# Shaping a nanobody against TusB

The surface covered by this binder combines strand edges, helices and neighbouring loops, offering both exposed backbone and a mixture of polar and nonpolar side chains. It belongs to the sulfurtransferase complex subunit TusB from Ferrimonas, and the binder is a 125-residue nanobody.

Target sequence: MSSLASLPTLHTLSQICANPDALMQQLRYRNNGDPVLLLQDAVLMAQQPRFSDSLNQLQLYILNDDLVARGVTIAPNVNATIIDYSQFVQLTLNTQQQVAW

Starting nanobody: QVQLVESGGGLVQAGGSLRLACIASGRSISTLSMAWFRQAPGKEREFVAAITADGLLTYYGESVKGRFTISRDNAKNTVYLQMNRLKPEDTAVYFCAALERVLTYDITEEDVDFWGQGTQVTVSS

This is the structural model for those sequences.
């Protein structure tokens, strides 16, 4: 099995989803190994416990600038990598394409 | 429950290179972010480098950026630190570290869930 065949796709979300099922429906086209990045208002989902289990199914990244701008504290049980803009650039360089939802 | 064992440390002349390895057992590292820290005599343990579980991001301390490269080989359950252009100030005990969660973009020792025993690196001038 060629696990090294191609780079994954970066999926970005910039808006809050209505509920966890809607979140997973929004991301239904992601393949195994695809990272997900929360931007803008989407970062608000990370502070809400009702999203924690769904977010923890993802390879999750969150932009620090958007957390700071909104005064968001990540819920304690959320697994995520918080990144700055330079790391966002690194993430785009290590993915085949970037798709916004 | 992962055990981390470092190897590859030793004595090297300034300007030289060393490659450290960290072999994990008990658990696959495929779900763990991995890091290297170091502690010089009389100093606090400081962050050296990290790589995310998915391998998509690497992080470096400012004093080692451009000289050190972290990598992982999940098939061998191993993390490496390639150290080039070594300086006497790089002398320290180097520790392998594993993190289950990475919630900040500035990684500190408080973020670490599992530590290795450490390997000594000594750089002579």
């Amino acid at each position: 099995m060629s696990s090294l065949a191609s780079l994954p796709t970066l999926h970005t979300l910039s808006q809050i989803c209505a509920n966890p099922d809607a979140l997973m429906q929004q991301l239904r086209y992601r393949n195994n190994g695809d990272p997900v990045l929360l931007l803008q208002d989407a970062v608000l989902m990370a502070q809400q416990p009702r999203f924690s289990d769904s977010l923890n199914q993802l390879q999750l990244y969150i932009l620090n600038d958007d957390l700071v701008a909104r005064g968001v504290t990540i819920a304690p049980n959320v697994n995520a990598t918080i990144i700055d803009y330079s790391q966002f650039v690194q993430l785009t360089l290590n993915t085949q394409q970037q798709v916004a939802w | 429950q992962v055990q981390l064992v470092e190897s590859g440390g030793g004595l090297v002349q300034a300007g030289g290179s060393l490659r450290l390895a960290c072999i994990a057992s008990g658990r696959s590292i495929s779900t763990l972010s991995m890091a290297w820290f170091r502690q010089a005599p009389g100093k606090e343990r400081e962050f050296v480098a990290a790589i995310t579980a998915d391998g998509l991001l690497t992080y470096y301390g400012e004093s080692v950026k451009g000289r050190f490269t972290i990598s992982r080989d999940n098939a061998k359950n191993t993390v490496y630190l390639q150290m080039n252009r070594l300086k006497p100030e790089d002398t320290a005990v180097y520790f392998c570290a594993a993190l289950e969660r990475v919630l900040t973009y500035d990684i500190t020792e408080e973020d670490v869930d599992f530590w290795g025993q450490g390997t000594q690196v000594t750089v002579s001038s």

Residues are numbered sequentially along each chain, without an antibody numbering scheme. All structures and effects described here are computed from models of the interface; none is measured.

In the starting design, the nanobody's CDR2 loop lies against target strand residue Y61 and helical residues Q87, Q90, L91 and N94. Its CDR3 loop follows the target from P76 to I83, where a loop leads into a strand. Every mutation below is in the nanobody.

## Trial 1: V102->A and Y105->L

With V102->A and Y105->L in CDR3, predicted binding is improved. V102 makes a backbone hydrogen bond with target T81; alanine instead bonds through its backbone to N79 and nestles against N79, A80 and T81. Leucine 105 keeps the tyrosine's contacts with target N64 and I83 and adds contact with I82 and D84. The backbone pairing with I82 passes from binder position 105 to L103, and binder T104 also meets I82.

Smaller side chains may let the loop settle more closely along the strand, although neither mutation can be credited alone. Both are carried forward.

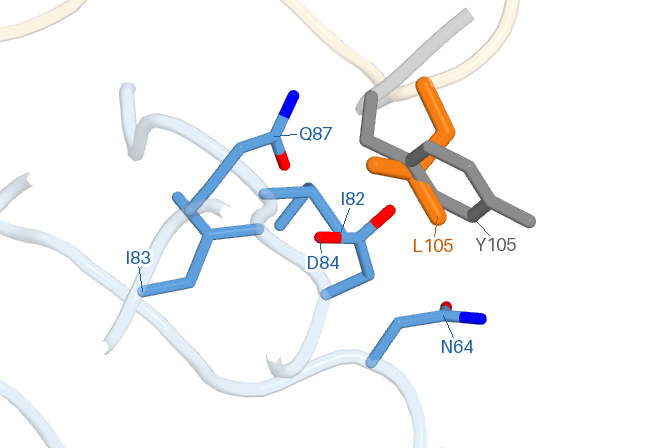
Y105->L beside target N64, I82, I83 and D84, with the old side chain in gray, the new one in orange and target residues in blue. Throughout, dashed lines are the polar contacts of just the one model drawn; the text follows the consensus of the predictions, so the two can differ.

## Trial 2: L56->G and L105->Y

Combining L56->G in CDR2 with L105->Y in CDR3 gives a far poorer predicted binder. L56 normally rests against target P8, P35, L91 and N94, and L105 against N64 and I82 to D84. The variant has no reliable placement on the target. Glycine removes a hydrophobic side chain and loosens the backbone, a plausible cost, but the returning tyrosine may also contribute.

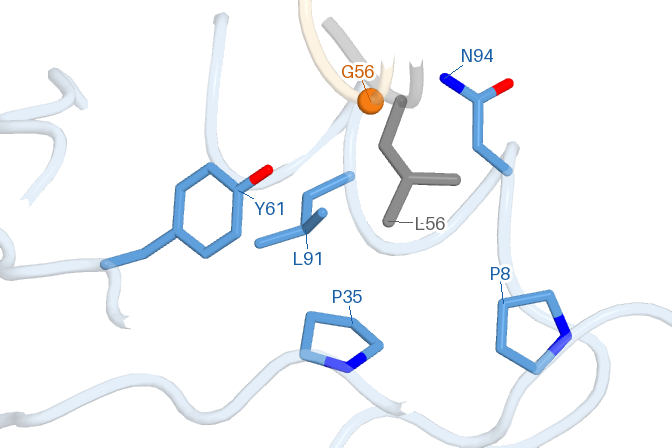
L56->G near target P8, P35, L91 and N94.

## Trial 3: D54->S and L57->Y

The CDR2 pair D54->S and L57->Y is strongly disfavored by the calculation. In the best design so far, D54 hydrogen-bonds to target Q59 and Y61, while L57 sits among Y61, I83, Q87, Q90 and L91. No dependable complex emerges for the variant. Serine may be too short to bridge the same partners, and tyrosine too large for the leucine's space.

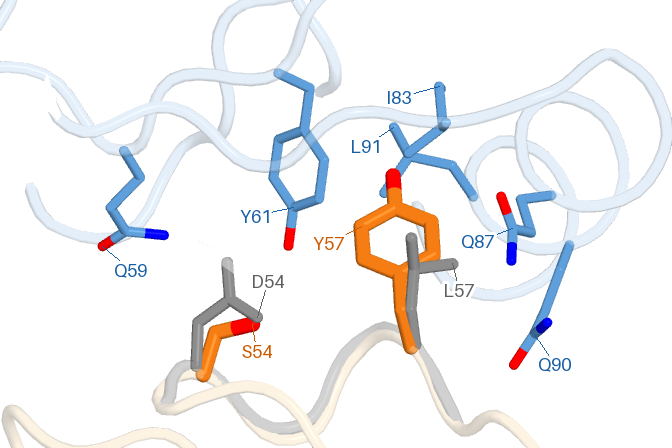
D54->S and L57->Y overlaid on the earlier pose, near target Q59, Y61, Q87 and L91.

## Trial 4: S33->N and A102->D

Predicted affinity is much lower with S33->N in CDR1 and A102->D in CDR3. S33 has no consistent target contact, whereas A102 lies close against target N79, A80 and T81. The variant's position is uncertain. Aspartate would bring a charge that prefers water into a close contact, though an indirect effect of asparagine 33 remains possible.

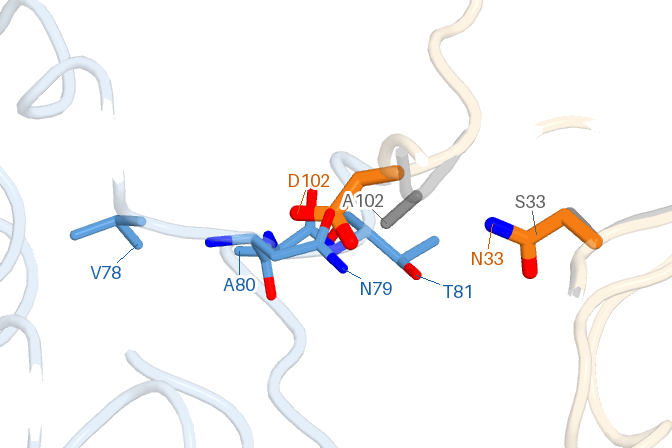
A102->D and S33->N overlaid on the earlier pose, with target V78 to T81.

## Trial 5: D54->L, T104->S and L105->Y

The predicted effect of D54->L, T104->S and L105->Y is strongly negative, and the model finds no convincing binding arrangement. Leucine cannot reproduce the hydrogen bonds from D54 to target Q59 and Y61. In CDR3, serine lacks the methyl group of T104, which adjoins target I82, and tyrosine adds bulk near I83. Any of these could matter.

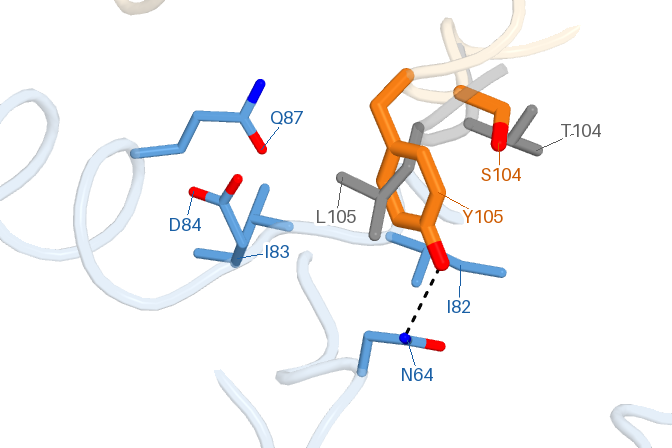
L105->Y and T104->S beside target N64, I82, I83 and D84.

## Trial 6: Y59->W and R101->E

Y59->W in CDR2 and R101->E in CDR3 greatly reduce predicted binding. Y59 leans on target Q87, and R101 hydrogen-bonds to the backbone of target P76 and V78. The variant cannot be placed with confidence. Arginine donates hydrogen bonds to backbone carbonyls, which glutamate cannot ordinarily do, and tryptophan's larger ring may be a further burden.

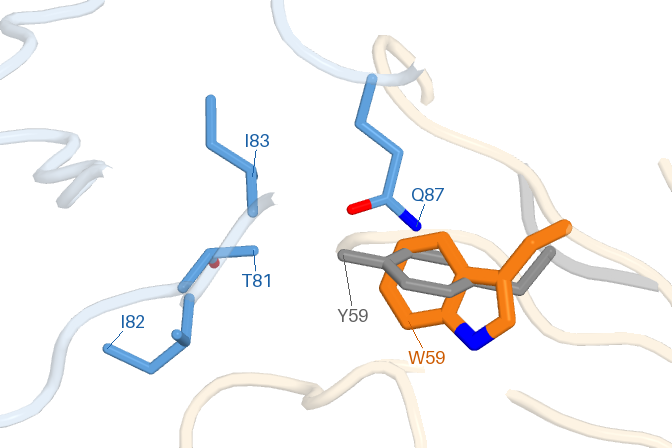
Y59->W overlaid on the earlier pose, near target T81, I82, I83 and Q87.

## Trial 7: L57->R and L105->I

With L57->R and L105->I, the nanobody is a much poorer predicted binder, without a trustworthy pose. Arginine would put a long, charged side chain where leucine meets target Y61, I83 and L91. Isoleucine preserves the hydrophobicity of position 105 but branches nearer the backbone, which might alter the fit along target I82 to D84.

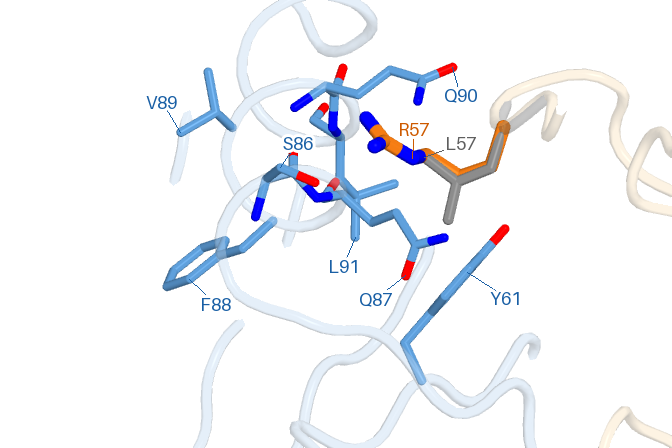
L57->R overlaid on the earlier pose, among target Y61, Q87, Q90 and L91.

## Trial 8: L105->Y and D106->E

The calculation heavily disfavors L105->Y with D106->E, both in CDR3. L105 contacts target N64 and I82 to D84, D106 has no steady partner on the target, and the variant's placement is unresolved. Tyrosine may suit the loop less well now that position 102 is alanine. Glutamate could also affect the loop's shape, so the contacts leave the cause open.

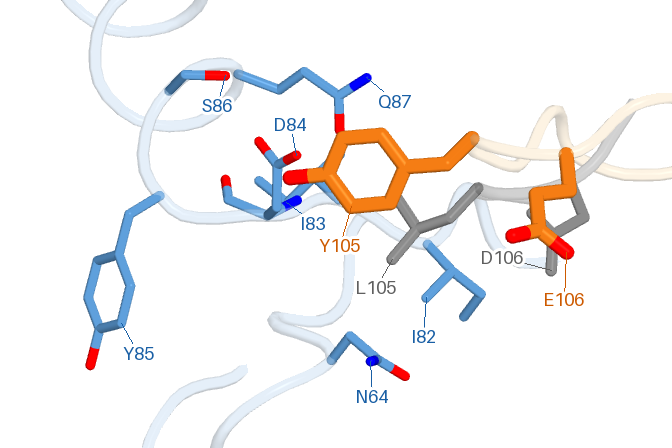
L105->Y and D106->E overlaid on the earlier pose, beside target N64 and I82 to Q87.

## Trial 9: L56->M and L103->G

Predicted binding is sharply reduced by L56->M and L103->G. In CDR2, methionine retains contact with target P8, L91 and N94, including the backbone hydrogen bond to N94, but loses P35. In CDR3, the backbone pairing of L103 with target I82 disappears. Glycine only grazes A80 to I82, and binder T104 loses its I82 contact too.

Glycine has the backbone atoms needed for pairing, so its flexibility may be the problem: a side chain can help hold the backbone in shape. The methionine's share is unknown.

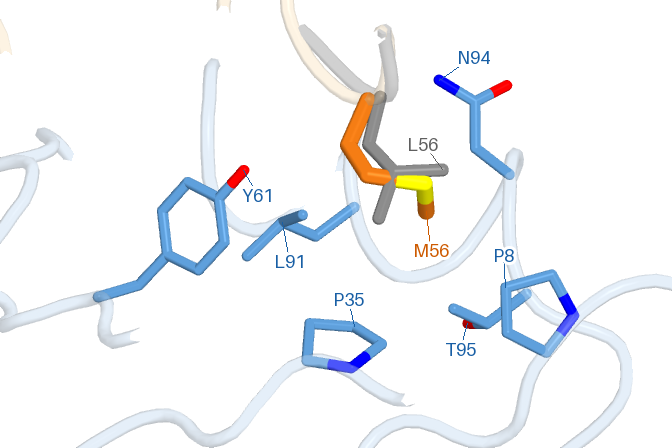
L56->M near target P8, P35, L91 and N94.

## Trial 10: L56->G, T58->A and A102->D

Together, L56->G, T58->A and A102->D give much lower predicted affinity and no reliable complex. T58 in CDR2 hydrogen-bonds to target Q90 through both backbone and side chain, and alanine lacks the hydroxyl for the latter. The other mutations remove the leucine beside target P8 and L91 and put a charge beside A80. Their separate costs cannot be read from this result.

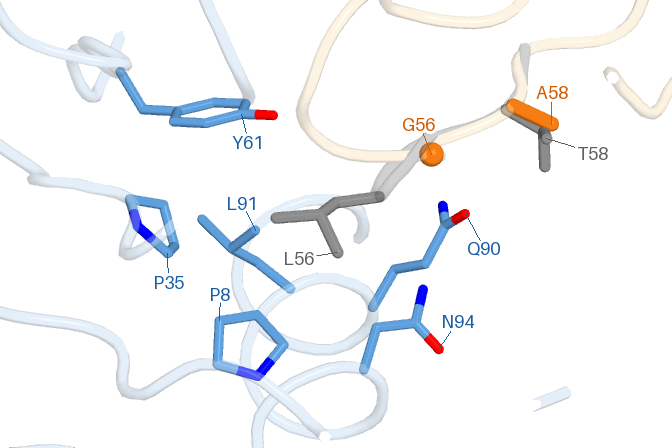
L56->G and T58->A overlaid on the earlier pose, near target P8, P35, Q90 and L91.

## Trial 11: L56->S and L57->G

The CDR2 mutations L56->S and L57->G have a large negative predicted effect. The neighbouring leucines cover a patch that includes target P8, P35, Y61 and L91. Serine and glycine offer little nonpolar surface to bury there, which probably explains why the model no longer settles on a pose.

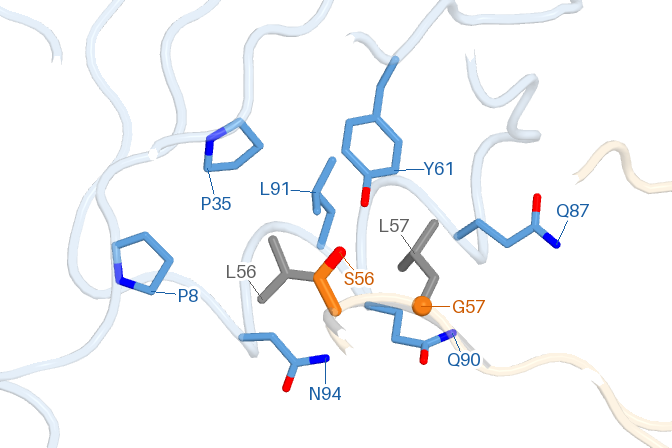
L56->S and L57->G overlaid on the earlier pose, facing target P8, P35, Y61 and L91.

## Trial 12: L56->I, L103->N and L105->Y

L56->I, L103->N and L105->Y make a far poorer predicted binder. Isoleucine keeps target P35, L91 and the backbone hydrogen bond to N94, but no longer reaches P8 or lies snugly against N94. Asparagine 103 loses the backbone pairing with target I82, while tyrosine 105 meets the same residues as leucine. Binder A102 loses its bond to N79 and contact with T81, and binder L57 loses Q87.

A new hydrogen bond from binder T52 to target Y61 evidently does not compensate. As in trial 9, replacing L103 accompanies a looser CDR3.

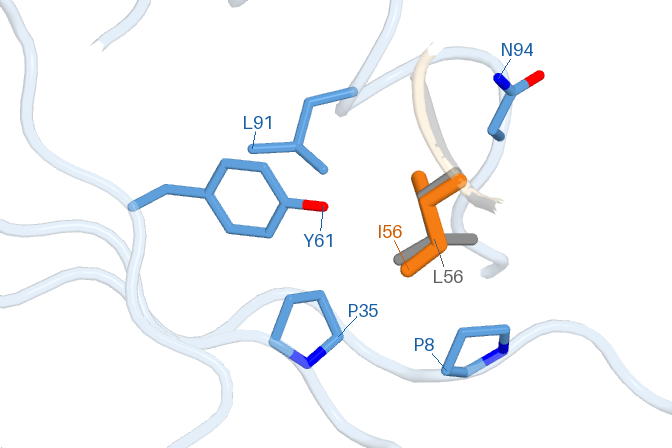
L56->I near target P8, P35, L91 and N94.

## Trial 13: L57->Y and T104->Y

Predicted affinity is far lower for L57->Y with T104->Y, and the binding geometry is uncertain. Large rings replace the leucine between target Y61 and the helix and the threonine against target I82. Crowding is a reasonable inference at either site.

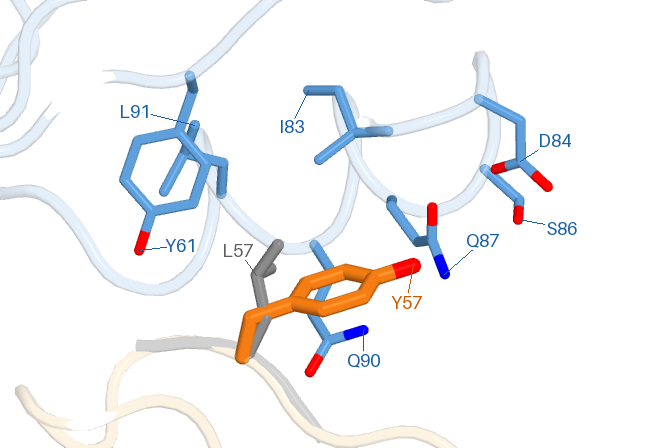
L57->Y overlaid on the earlier pose, among target Y61, I83, Q87 and L91.

## Trial 14: L57->F and T58->S

L57->F with T58->S is strongly disfavored by the calculation, which yields no dependable pose. Serine retains a hydroxyl that could bond to target Q90, and phenylalanine is hydrophobic, like leucine. This suggests that shape matters beside target Y61 and L91, although the loss of threonine's methyl group may contribute.

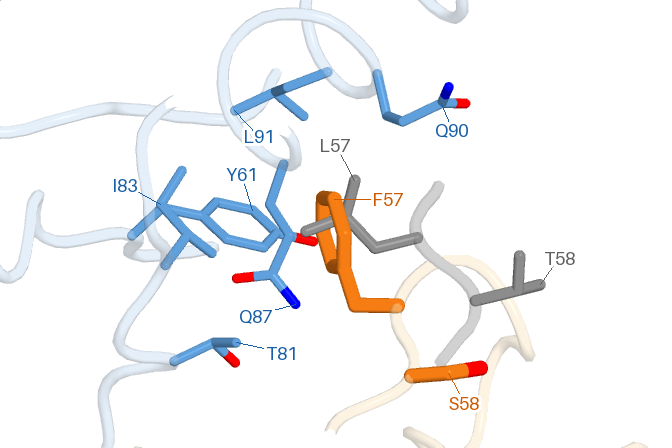
L57->F and T58->S beside target Y61, Q87, Q90 and L91.

## Trial 15: T52->Y, D54->T and L56->I

The CDR2 combination T52->Y, D54->T and L56->I greatly reduces predicted binding, leaving the placement in doubt. T52 only brushes target Y61 and T81, but that need not mean there is room for tyrosine. Threonine may fail to match the bonds of D54 to target Q59 and Y61, and isoleucine reshapes the side chain facing P8 and P35.

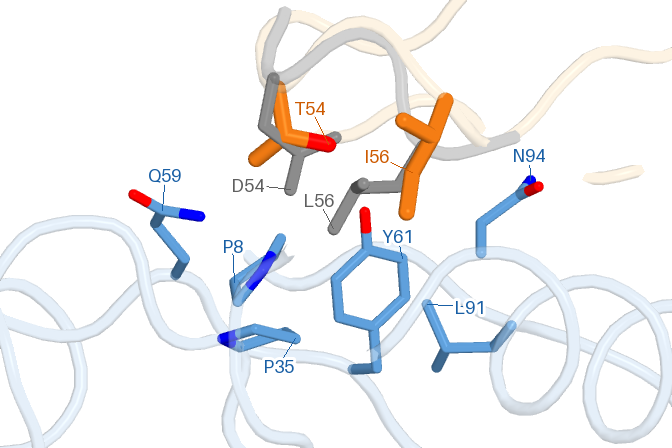
L56->I and D54->T overlaid on the earlier pose, near target P8, P35, Q59 and Y61.

## Trial 16: T52->Y, L103->Y and L105->K

For T52->Y, L103->Y and L105->K, the predicted effect is strongly negative. No credible complex is obtained. The tyrosines add bulk near target Y61 and at the residue whose backbone pairs with target I82. Lysine could in principle attract target D84, but it also replaces a hydrophobic contact with I82 and I83 by a charged one.

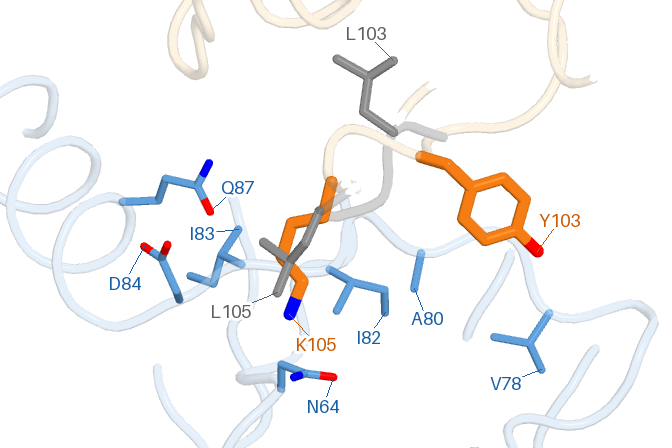
L105->K and L103->Y overlaid on the earlier pose, along target A80, I82, I83 and D84.

## Trial 17: T52->S, L57->I and Y59->D

The CDR2 combination T52->S, L57->I and Y59->D gives a better predicted binder. Serine 52 remains in light contact with target Y61. Isoleucine 57 keeps Y61, Q87, Q90 and L91 and exchanges I83 for T81. Aspartate 59 only skims Q87, where tyrosine made fuller contact, but the backbone of binder T58 gains a hydrogen bond to Q87.

The more compact side chains may let CDR2 sit closer to the helix. All three mutations are carried forward, with their individual effects unresolved.

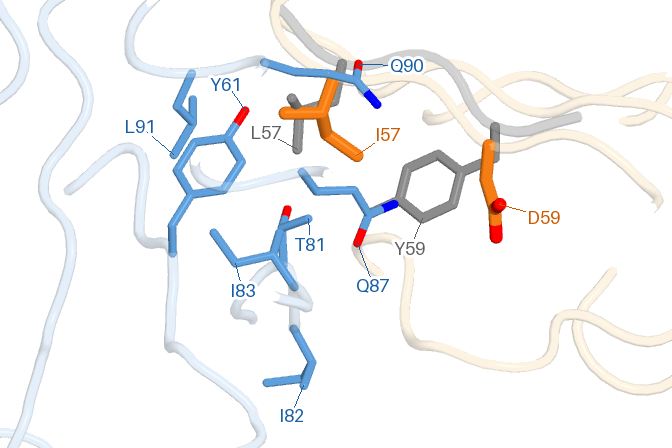
L57->I and Y59->D beside target Y61, T81, Q87 and L91.

## Trial 18: I57->V and D59->Y

Relative to the new best design so far, I57->V and D59->Y raise predicted affinity. Valine gives up target T81 and Q90 but retains Y61, Q87 and L91. The restored tyrosine lies against Q87 and now hydrogen-bonds to the backbone of target I82.

A smaller residue at 57 may help the tyrosine reach the strand, though the mutations are not tested separately. The gain also cautions against crediting aspartate for trial 17. Both mutations are kept.

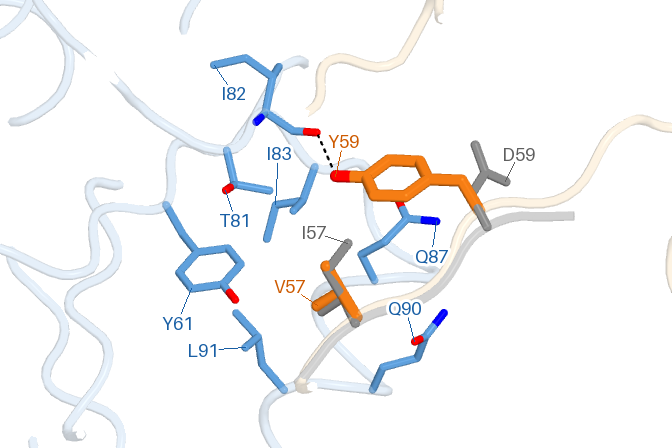
I57->V and D59->Y beside target Y61, I82, Q87 and L91.

## Trial 19: D54->F and T104->P

With D54->F in CDR2 and T104->P in CDR3, predicted binding is greatly reduced. Phenylalanine touches target Q59 but forfeits the hydrogen bonds to Q59 and Y61. Proline, which constrains the backbone, scarcely meets target I82. Binder R101 loses its bond to V78, and A102 loses its bond to N79 and contact with T81.

Binder L103 gains a backbone bond with target A80, and binder Y59 meets T81. CDR3 appears to shift, and these gains do not offset the losses.

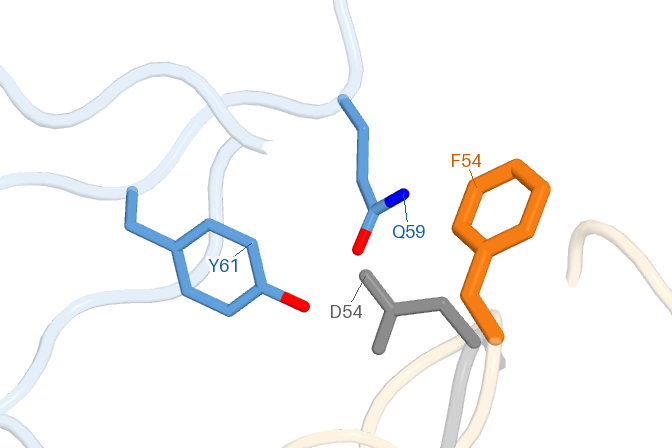
D54->F beside target Q59 and Y61.

## What this target wants from a binder

The best design overall comes from trial 18. It carries T52->S, L57->V, V102->A and Y105->L, and is a far better predicted binder than the start, with a confidently modelled interface.

Final nanobody: QVQLVESGGGLVQAGGSLRLACIASGRSISTLSMAWFRQAPGKEREFVAAISADGLVTYYGESVKGRFTISRDNAKNTVYLQMNRLKPEDTAVYFCAALERALTLDITEEDVDFWGQGTQVTVSS

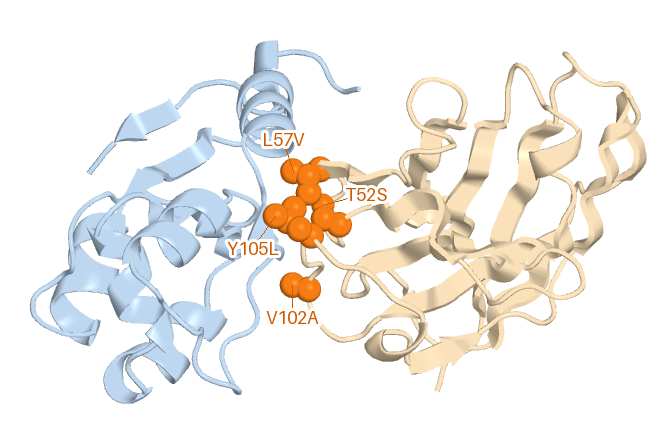
The final complex, with the target in pale blue, the binder in pale orange and side chains that differ from the start as orange spheres.

In CDR2, the predictions favor compact hydrophobic side chains surrounded by hydrogen bonds. Binder L56 covers target P8, P35 and L91, while V57 fits against Y61, Q87 and L91. Around them, binder S52 bonds to target Y61, D54 to Q59 and Y61, and T58 to Q87 and Q90. Binder Y59 links the target's helix and strand by resting on Q87 and bonding to the I82 backbone.

In CDR3, they favor a loop that closely follows the target's backbone. Binder R101 supplies hydrogen bonds to target P76 and V78, and the small A102 fits along N79 to T81. Binder L103 pairs with target I82 through its backbone, with T104 alongside, while L105 covers N64 and I82 to D84.

The calculation disfavors variants with aromatic or charged residues at 57, glycine or serine at 56, acidic residues at 101 or 102, glycine at 103, proline at 104, or replacements for D54 and L103 generally. Because every trial combines mutations, these are patterns rather than isolated effects. Together they favor modest side chains that fill the nonpolar patches while keeping the backbone hydrogen bonds in place.